# Side-chain chemistry of a minibinder against P-II

The site on the bacterial nitrogen regulatory protein P-II posed a mixed chemical problem: a binder had to cover aliphatic and aromatic side chains while accommodating the acids and lysines beside them.

Target sequence: MKKIEAIIKPFKLDEVKEALQDIGIQGLSVTEVKGFGRQKGHTELYRGAEYVVDFLPKVKVEVVVQDDMVDGAIEAIVQAARTDKIGDGKIFVSPVDQAIRIRTGESGDDAI

Starting minibinder, 78 residues: GLSEEEREVFELLAEVAMNTAVLALYREGSVEKAREVLRSLVEKFAKFLKEKGYKGVDEFYRIAERAFDKAMEAWARQ

Predicted starting complex, target first:
Amino acid sequence: MKKIEAIIKPFKLDEVKEALQDIGIQGLSVTEVKGFGRQKGHTELYRGAEYVVDFLPKVKVEVVVQDDMVDGAIEAIVQAARTDKIGDGKIFVSPVDQAIRIRTGESGDDAI
Amino acid sequence: GLSEEEREVFELLAEVAMNTAVLALYREGSVEKAREVLRSLVEKFAKFLKEKGYKGVDEFYRIAERAFDKAMEAWARQ
Repeated sequence: MKKIEAIIKPFKLDEVKEALQDIGIQGLSVTEVKGFGRQKGHTELYRGAEYVVDFLPKVKVEVVVQDDMVDGAIEAIVQAARTDKIGDGKIFVSPVDQAIRIRTGESGDDAI
Repeated sequence: GLSEEEREVFELLAEVAMNTAVLALYREGSVEKAREVLRSLVEKFAKFLKEKGYKGVDEFYRIAERAFDKAMEAWARQ
């Protein structure tokens, strides 16, 4: 199984949640994060804006899925989150060695 | 009108204000409070833009309100 971490624009969170639900993914976690990156280094037109905005507001969506769901989940997130403008975000995929449901002790795919 | 450079700066700051307001909406569940957050931040950005010599800051207010209104349309449809 894999953990998918998607850093996206906050106003796209509901669309991403719906897209994941539509393909059968129900459990997700959301964290507010601040992004520092491409906007600062792009052009002179950002020439004073950094004094007003140090970091950009983003949300991180985390889900753990079975291996056969990974490609579908990535596609769902990309289609829901993209605006085709700077700052659309990134998706990171990493292996998960163990998943354990705290209430029941269920492990692996039964825990997700 | 706004130059291309001015519009890009206004749109960047408007998006920041809108997304900050959206985070407030998720925390508190109130569109009214979220719009207050938007307007407070927009006012702060408008003062910054005037201090830096940008003209047409009235358009910045409109750009920010439209960005937030569009985000609220998506939120209301779920």

The binder's first helix ran from target L45 and Y46 across P10 and F11 to E32, while its second helix covered target V52 and V53. Every structure and every verdict on binding here came from computation, with nothing measured. Each candidate carried substitutions in the template, the best binder up to that point, and was compared with it.

## 1. T20I

T20I was strongly disfavored by the calculation. Binder T20, in the first helix, had only grazed target P57. Isoleucine replaced its hydroxyl with extra hydrocarbon, but no reliable complex emerged to show why that mattered.

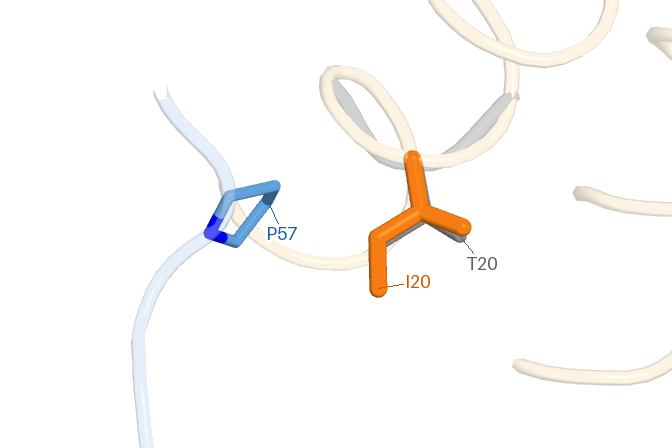
T20I overlaid on the template's pose near target P57, with the old side chain gray, the new one orange and target residues blue. In every panel, a dashed line is a polar contact in that particular model; the description keeps to bonds found in a majority of the models.

## 2. R27K

Predicted affinity was much lower with R27K. Binder R27 had lain against target E32 and formed a salt bridge with it. The candidate could not be placed confidently despite keeping the charge, suggesting that arginine's reach or broad guanidinium group mattered.

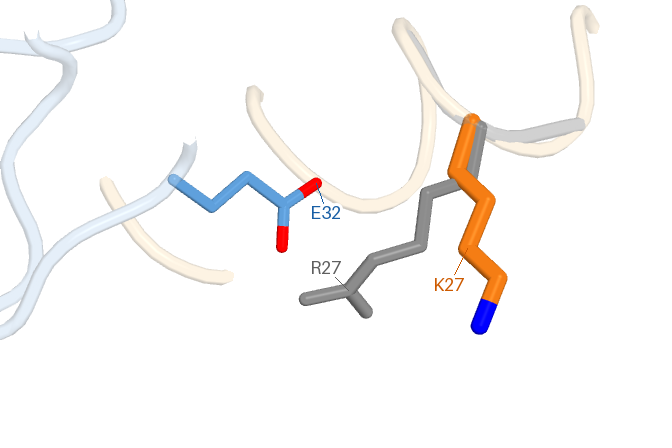
R27K overlaid on the template's pose beside target E32.

## 3. L12F

L12F was predicted to improve binding. In the first helix, leucine had contacted target Y46, whereas phenylalanine also reached target A49 and L56. The larger ring probably filled this hydrophobic patch more completely, and the candidate became the template.

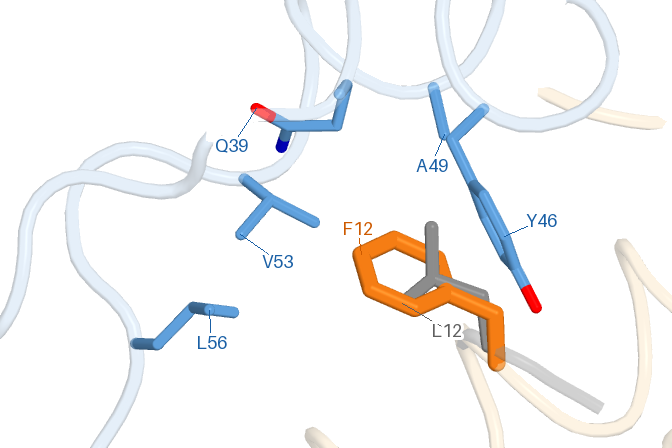
L12F among target Y46, A49, V53 and L56.

## 4. N19L, F48D and W75F

Together, N19L, F48D and W75F were expected to reduce affinity sharply. Binder N19 had touched target P10 and P57 and hydrogen-bonded to the backbone of F11, a bond leucine cannot make. F48D put a charge where the ring had covered target G48, A49 and V52, while binder W75, in the third helix, had merely brushed target D14. With no dependable pose, the blame could not be divided.

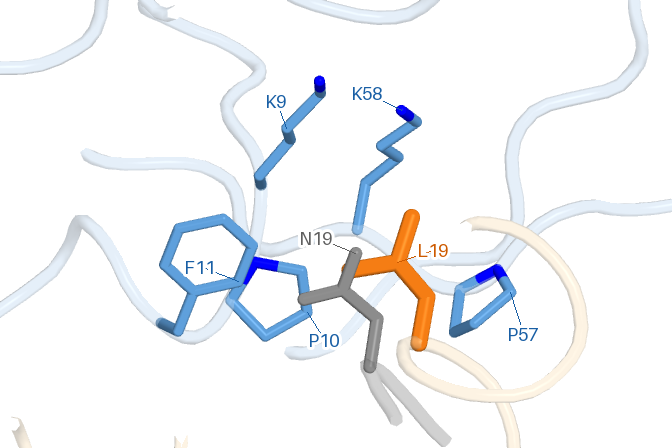
N19L near target P10, F11 and P57.

## 5. V16P, Y26L and Q78H

The calculation disfavored the combination of V16P, Y26L and Q78H. Proline kept valine's contact with target V53, though it may have strained the first helix. Leucine still met target L13 but lacked tyrosine's hydrogen bond to the backbone of target P10. The terminal histidine bonded to target E18, where glutamine had bonded to D14. Binder W75 settled against target D14, and binder F12 lost target L56. No single cause could be isolated.

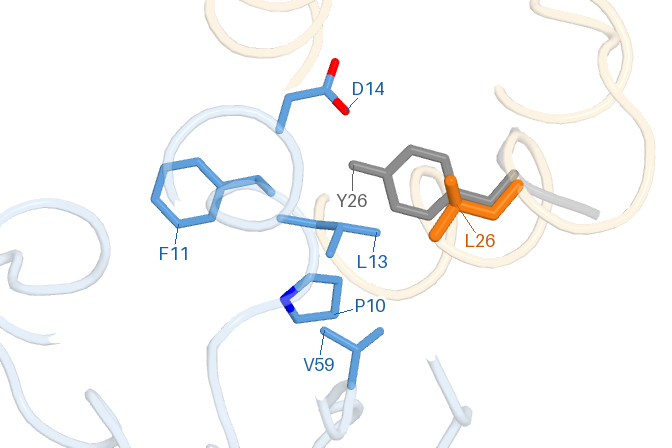
Y26L beside target P10, F11 and L13.

## 6. E11A, E15P and F48V

E11A, E15P and F48V were jointly predicted to impair binding severely, and gave no trustworthy pose. Binder E11 had made no lasting contact, but E15P removed a salt bridge to target K9 and put proline within a helix. F48V shrank the side chain covering target G48, A49 and V52. Any of these changes might have contributed.

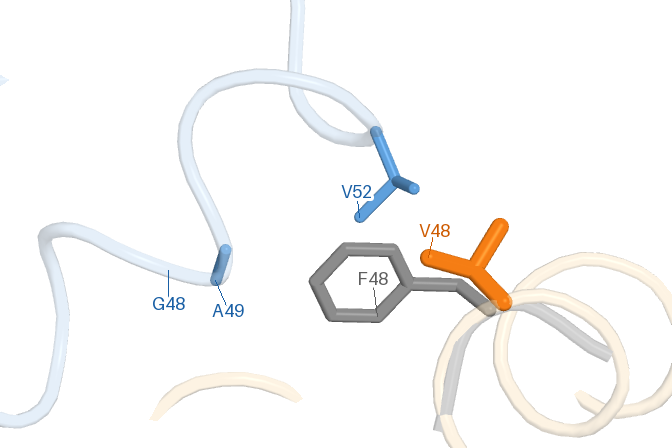
F48V overlaid on the template's pose by target G48, A49 and V52.

## 7. Q78K

Q78K was expected to enhance affinity. The binder's C-terminal glutamine had hydrogen-bonded to target D14; lysine stayed against that aspartate and formed a salt bridge. Complementary charge was the likely benefit, and K78 was carried forward.

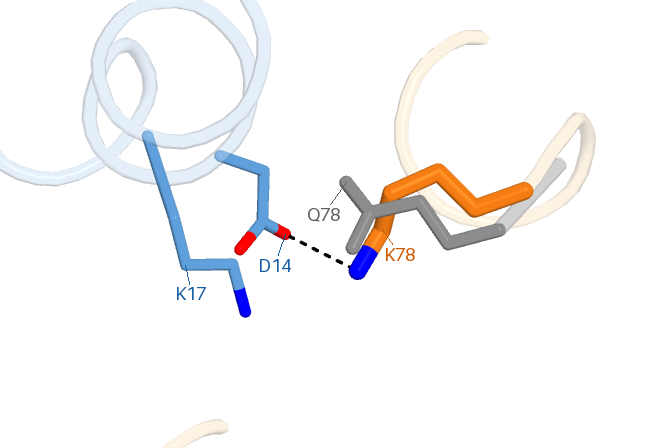
Q78K near target D14 and K17.

## 8. T20I

On the template now carrying F12 and K78, T20I gave lower predicted affinity. Isoleucine pressed against target P57, which threonine had scarcely reached, but binder L23 lost that proline and binder V9 lost target Y46. Added bulk may have disturbed the helix's seating, which would also fit the earlier T20I result.

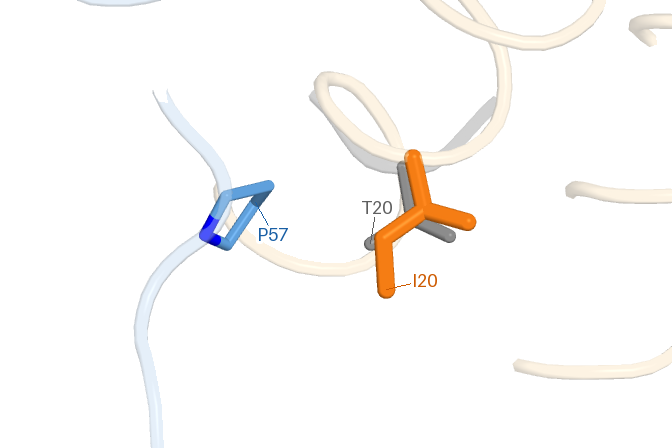
T20I next to target P57.

## 9. F45A

F45A was disfavored by the calculation. From the second helix, the phenylalanine had covered target V52 and V53. Alanine made no persistent contact, so the cost probably came from lost hydrophobic burial.

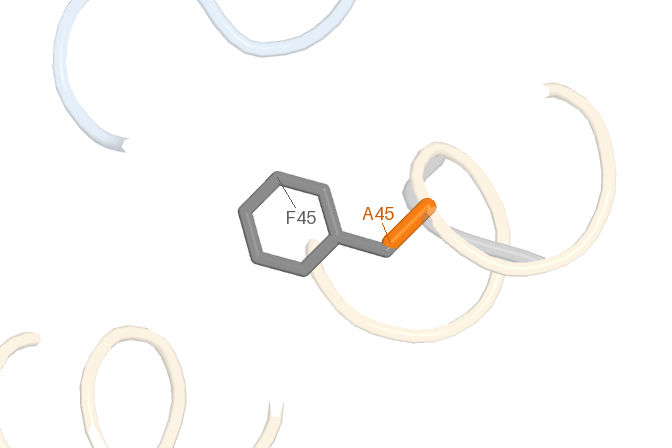
F45A, with the template overlaid on the candidate's pose and no target residue close enough to draw.

## 10. F48H

With F48H, predicted affinity was essentially unchanged. Phenylalanine had lain across target L45, G48, A49 and V52. Histidine kept V52, reached target Y51 and hydrogen-bonded to the backbone of G48, while binder K52 also met Y51. The new contacts apparently offset the lost ones, and the template kept F48.

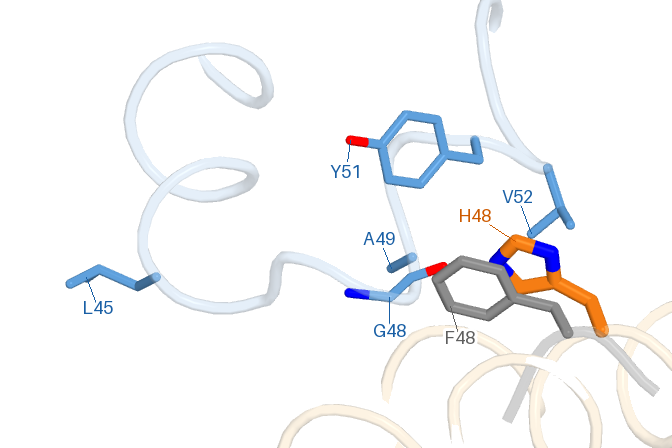
F48H among target L45, G48, A49, Y51 and V52.

## 11. Y26F

The calculation was indifferent to Y26F, which was not adopted. The ring still rested on target P10 and L13, without the hydrogen bond to the P10 backbone. Elsewhere, binder E5 met target L45 and binder E11 paired with target K85. The hydroxyl seemed dispensable.

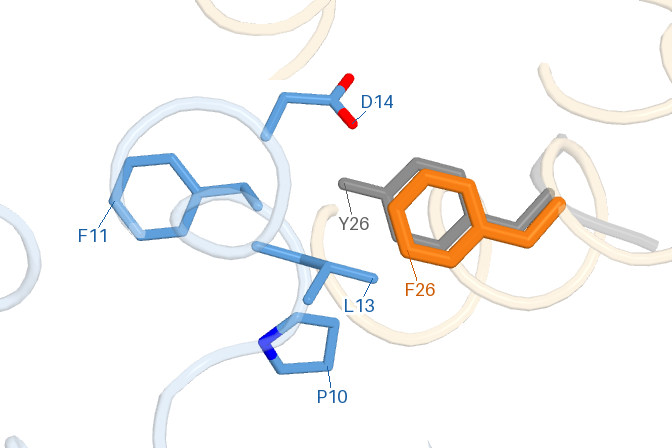
Y26F beside target P10 and L13.

## 12. L13E

L13E was predicted to impair binding. Binder L13, in the first helix, had touched target A49; glutamate instead hydrogen-bonded to target Y46. Binder V16 shifted from target V53 to L56, and binder F48 lost target G48. A carboxylate probably fitted poorly amid this nonpolar packing.

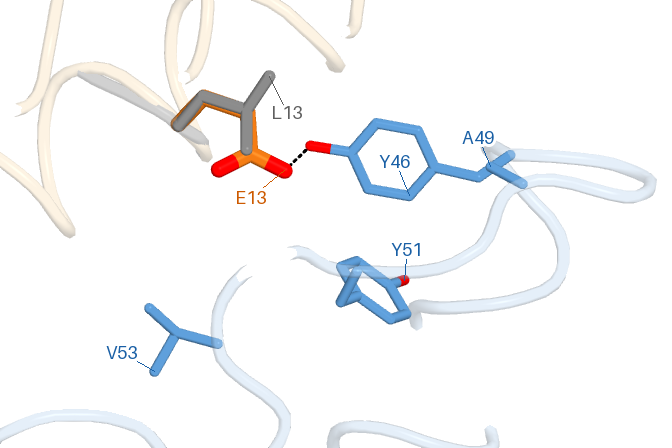
L13E near target Y46, A49 and V53.

## 13. E5Q

E5Q left expected affinity about level and was not retained. Near the start of the first helix, glutamate had touched and hydrogen-bonded to target T43, while glutamine only touched it. Neither the charge nor the bond appeared important at this edge.

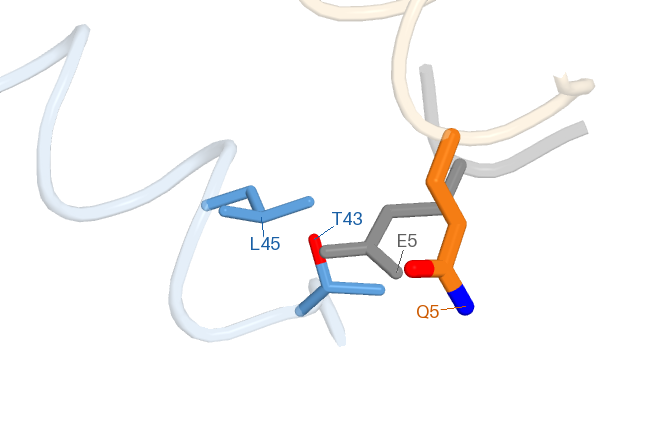
E5Q by target T43 and L45.

## 14. L13F

L13F was expected to reduce affinity. The ring kept leucine's contact with target A49 and added L45. Binder E11, V16 and L41 gained target K85, L56 and V53, respectively, but binder V9 lost target Y46 and binder F48 lost target A49 and V52. As with glutamate, replacing this leucine seemed to unsettle its neighbors.

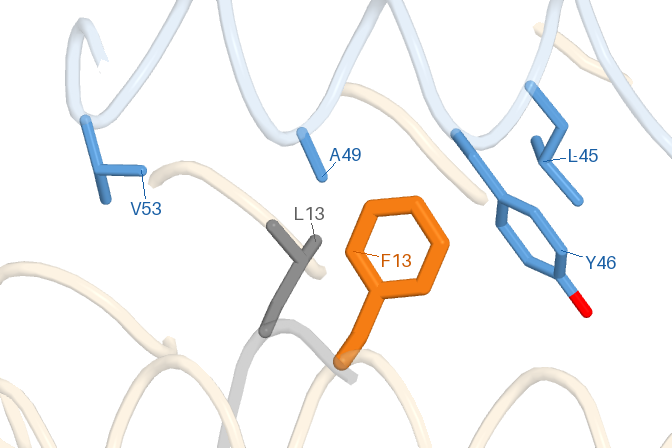
L13F among target L45, Y46 and A49.

## 15. E15D, Y26H and R39V

Predicted affinity was higher with E15D, Y26H and R39V together. The shorter aspartate preserved the salt bridge to target K9, though not glutamate's packing against it. Histidine stayed on target P10 and L13 without tyrosine's backbone hydrogen bond. Binder position 39, in the second helix, made no stable contact before or after.

Binder E11 gained a salt bridge to target K85, but that pair had also appeared with Y26F and L13F without a net benefit. The contacts did not clearly explain the gain, and all three substitutions entered the template.

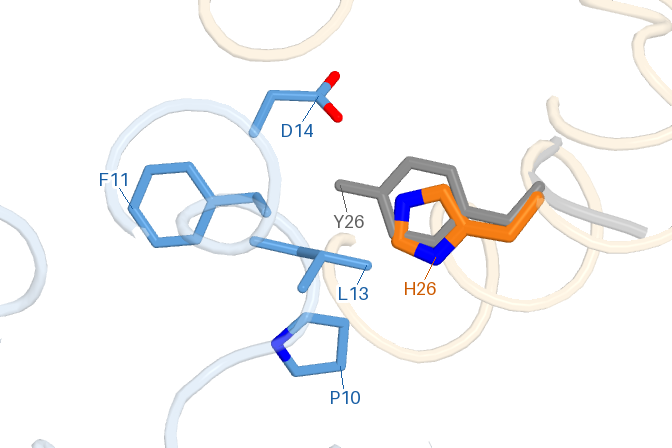
Y26H beside target P10 and L13.

## 16. L23F

The calculation heavily disfavored L23F. Phenylalanine retained leucine's contacts with target P10, E32 and P57 and extended to K58 and V59, while binder V16 lost target P57. The ring may have been too large to let the helix lie properly, despite touching more of the target.

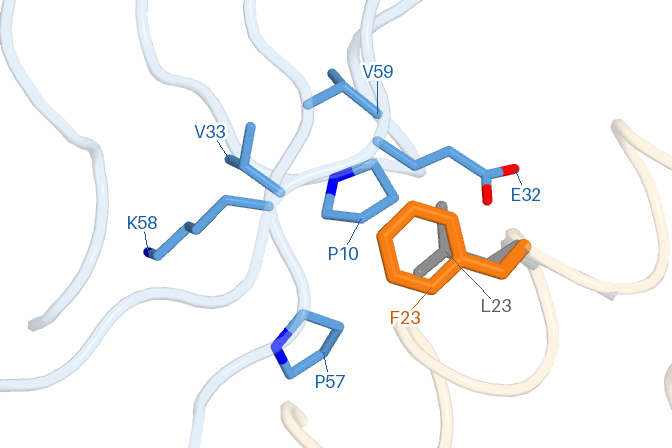
L23F among target P10, E32, P57, K58 and V59.

## 17. S40P

S40P made little difference to predicted binding. Neither serine nor proline at this second-helix position engaged the target consistently, which may explain the tolerance for a residue that often disrupts helices. The template kept serine.

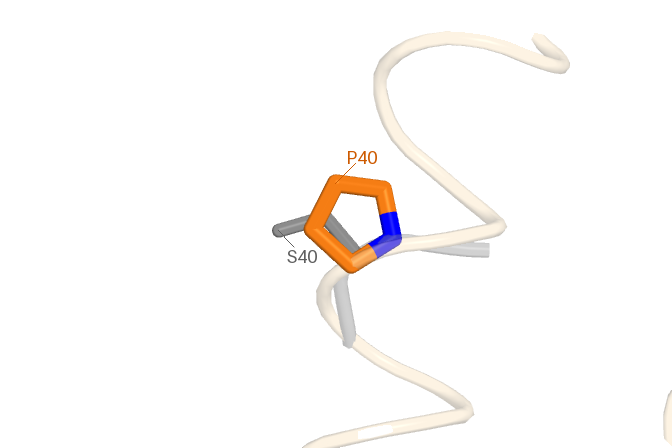
S40P, with no target residue close enough to draw.

## 18. D15Q

D15Q was predicted to impair binding greatly. Binder D15 had formed a salt bridge with target K9, and the neutral amide yielded no convincing pose. Since both glutamate and aspartate had supported that bridge, negative charge was probably the essential feature.

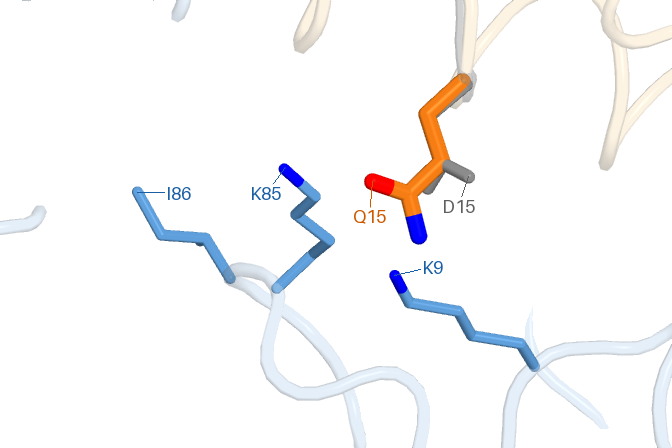
D15Q overlaid on the template's pose near target K9, K85 and I86.

## 19. F12R

Predicted affinity fell steeply with F12R. Binder F12 had nestled among target Y46, A49, E50, V53 and L56, whereas arginine only skimmed target I86. Binder E8 lost target Y46, and the salt bridges from binder E11 and D15 to target K85 and K9 disappeared. The charged side chain apparently could not replace the ring as a hydrophobic anchor.

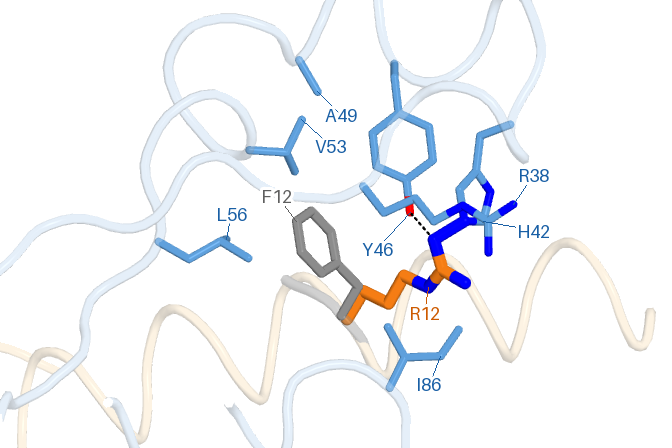
F12R with target Y46, A49, V53, L56 and I86.

## The resulting design

Candidate 15 was the best overall, carrying L12F, E15D, Y26H, R39V and Q78K. Its interface was modelled with confidence, and the calculation strongly favored it over the starting binder.

Final sequence: GLSEEEREVFEFLADVAMNTAVLALHREGSVEKAREVLVSLVEKFAKFLKEKGYKGVDEFYRIAERAFDKAMEAWARK

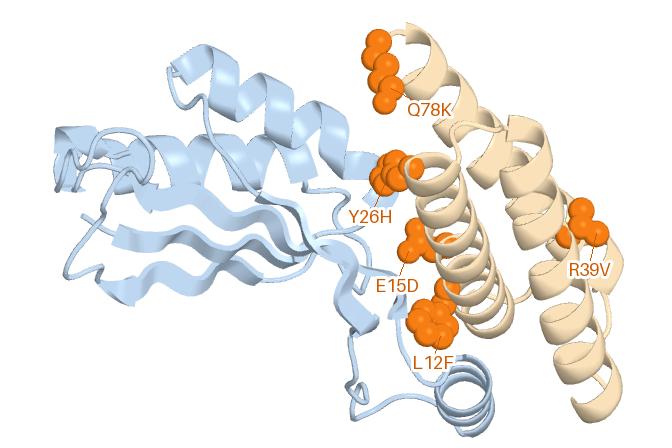
The final complex, with the target pale blue, the binder pale orange and side chains that differ from the start as orange spheres.

## What the target asked of a binder

The predictions favored a hydrophobic center: phenylalanine at binder position 12 against target Y46, A49, V53 and L56, and another at 45 over target V52 and V53. Around it they favored matched charges, with an acid at binder 15 for target K9, arginine at 27 for target E32 and lysine at 78 for target D14. Binder N19 maintained a hydrogen bond to the target F11 backbone, although its contribution was never tested alone.

There was latitude at binder positions 26 and 48, where other rings were tolerated, and at 5 and 40. The calculations argued against extra bulk at binder 13, 20 and 23, where leucine, threonine and leucine were preferred. They also disfavored charge at 12 or 13, a neutral amide at 15, lysine at 27 and trimming 45 to alanine.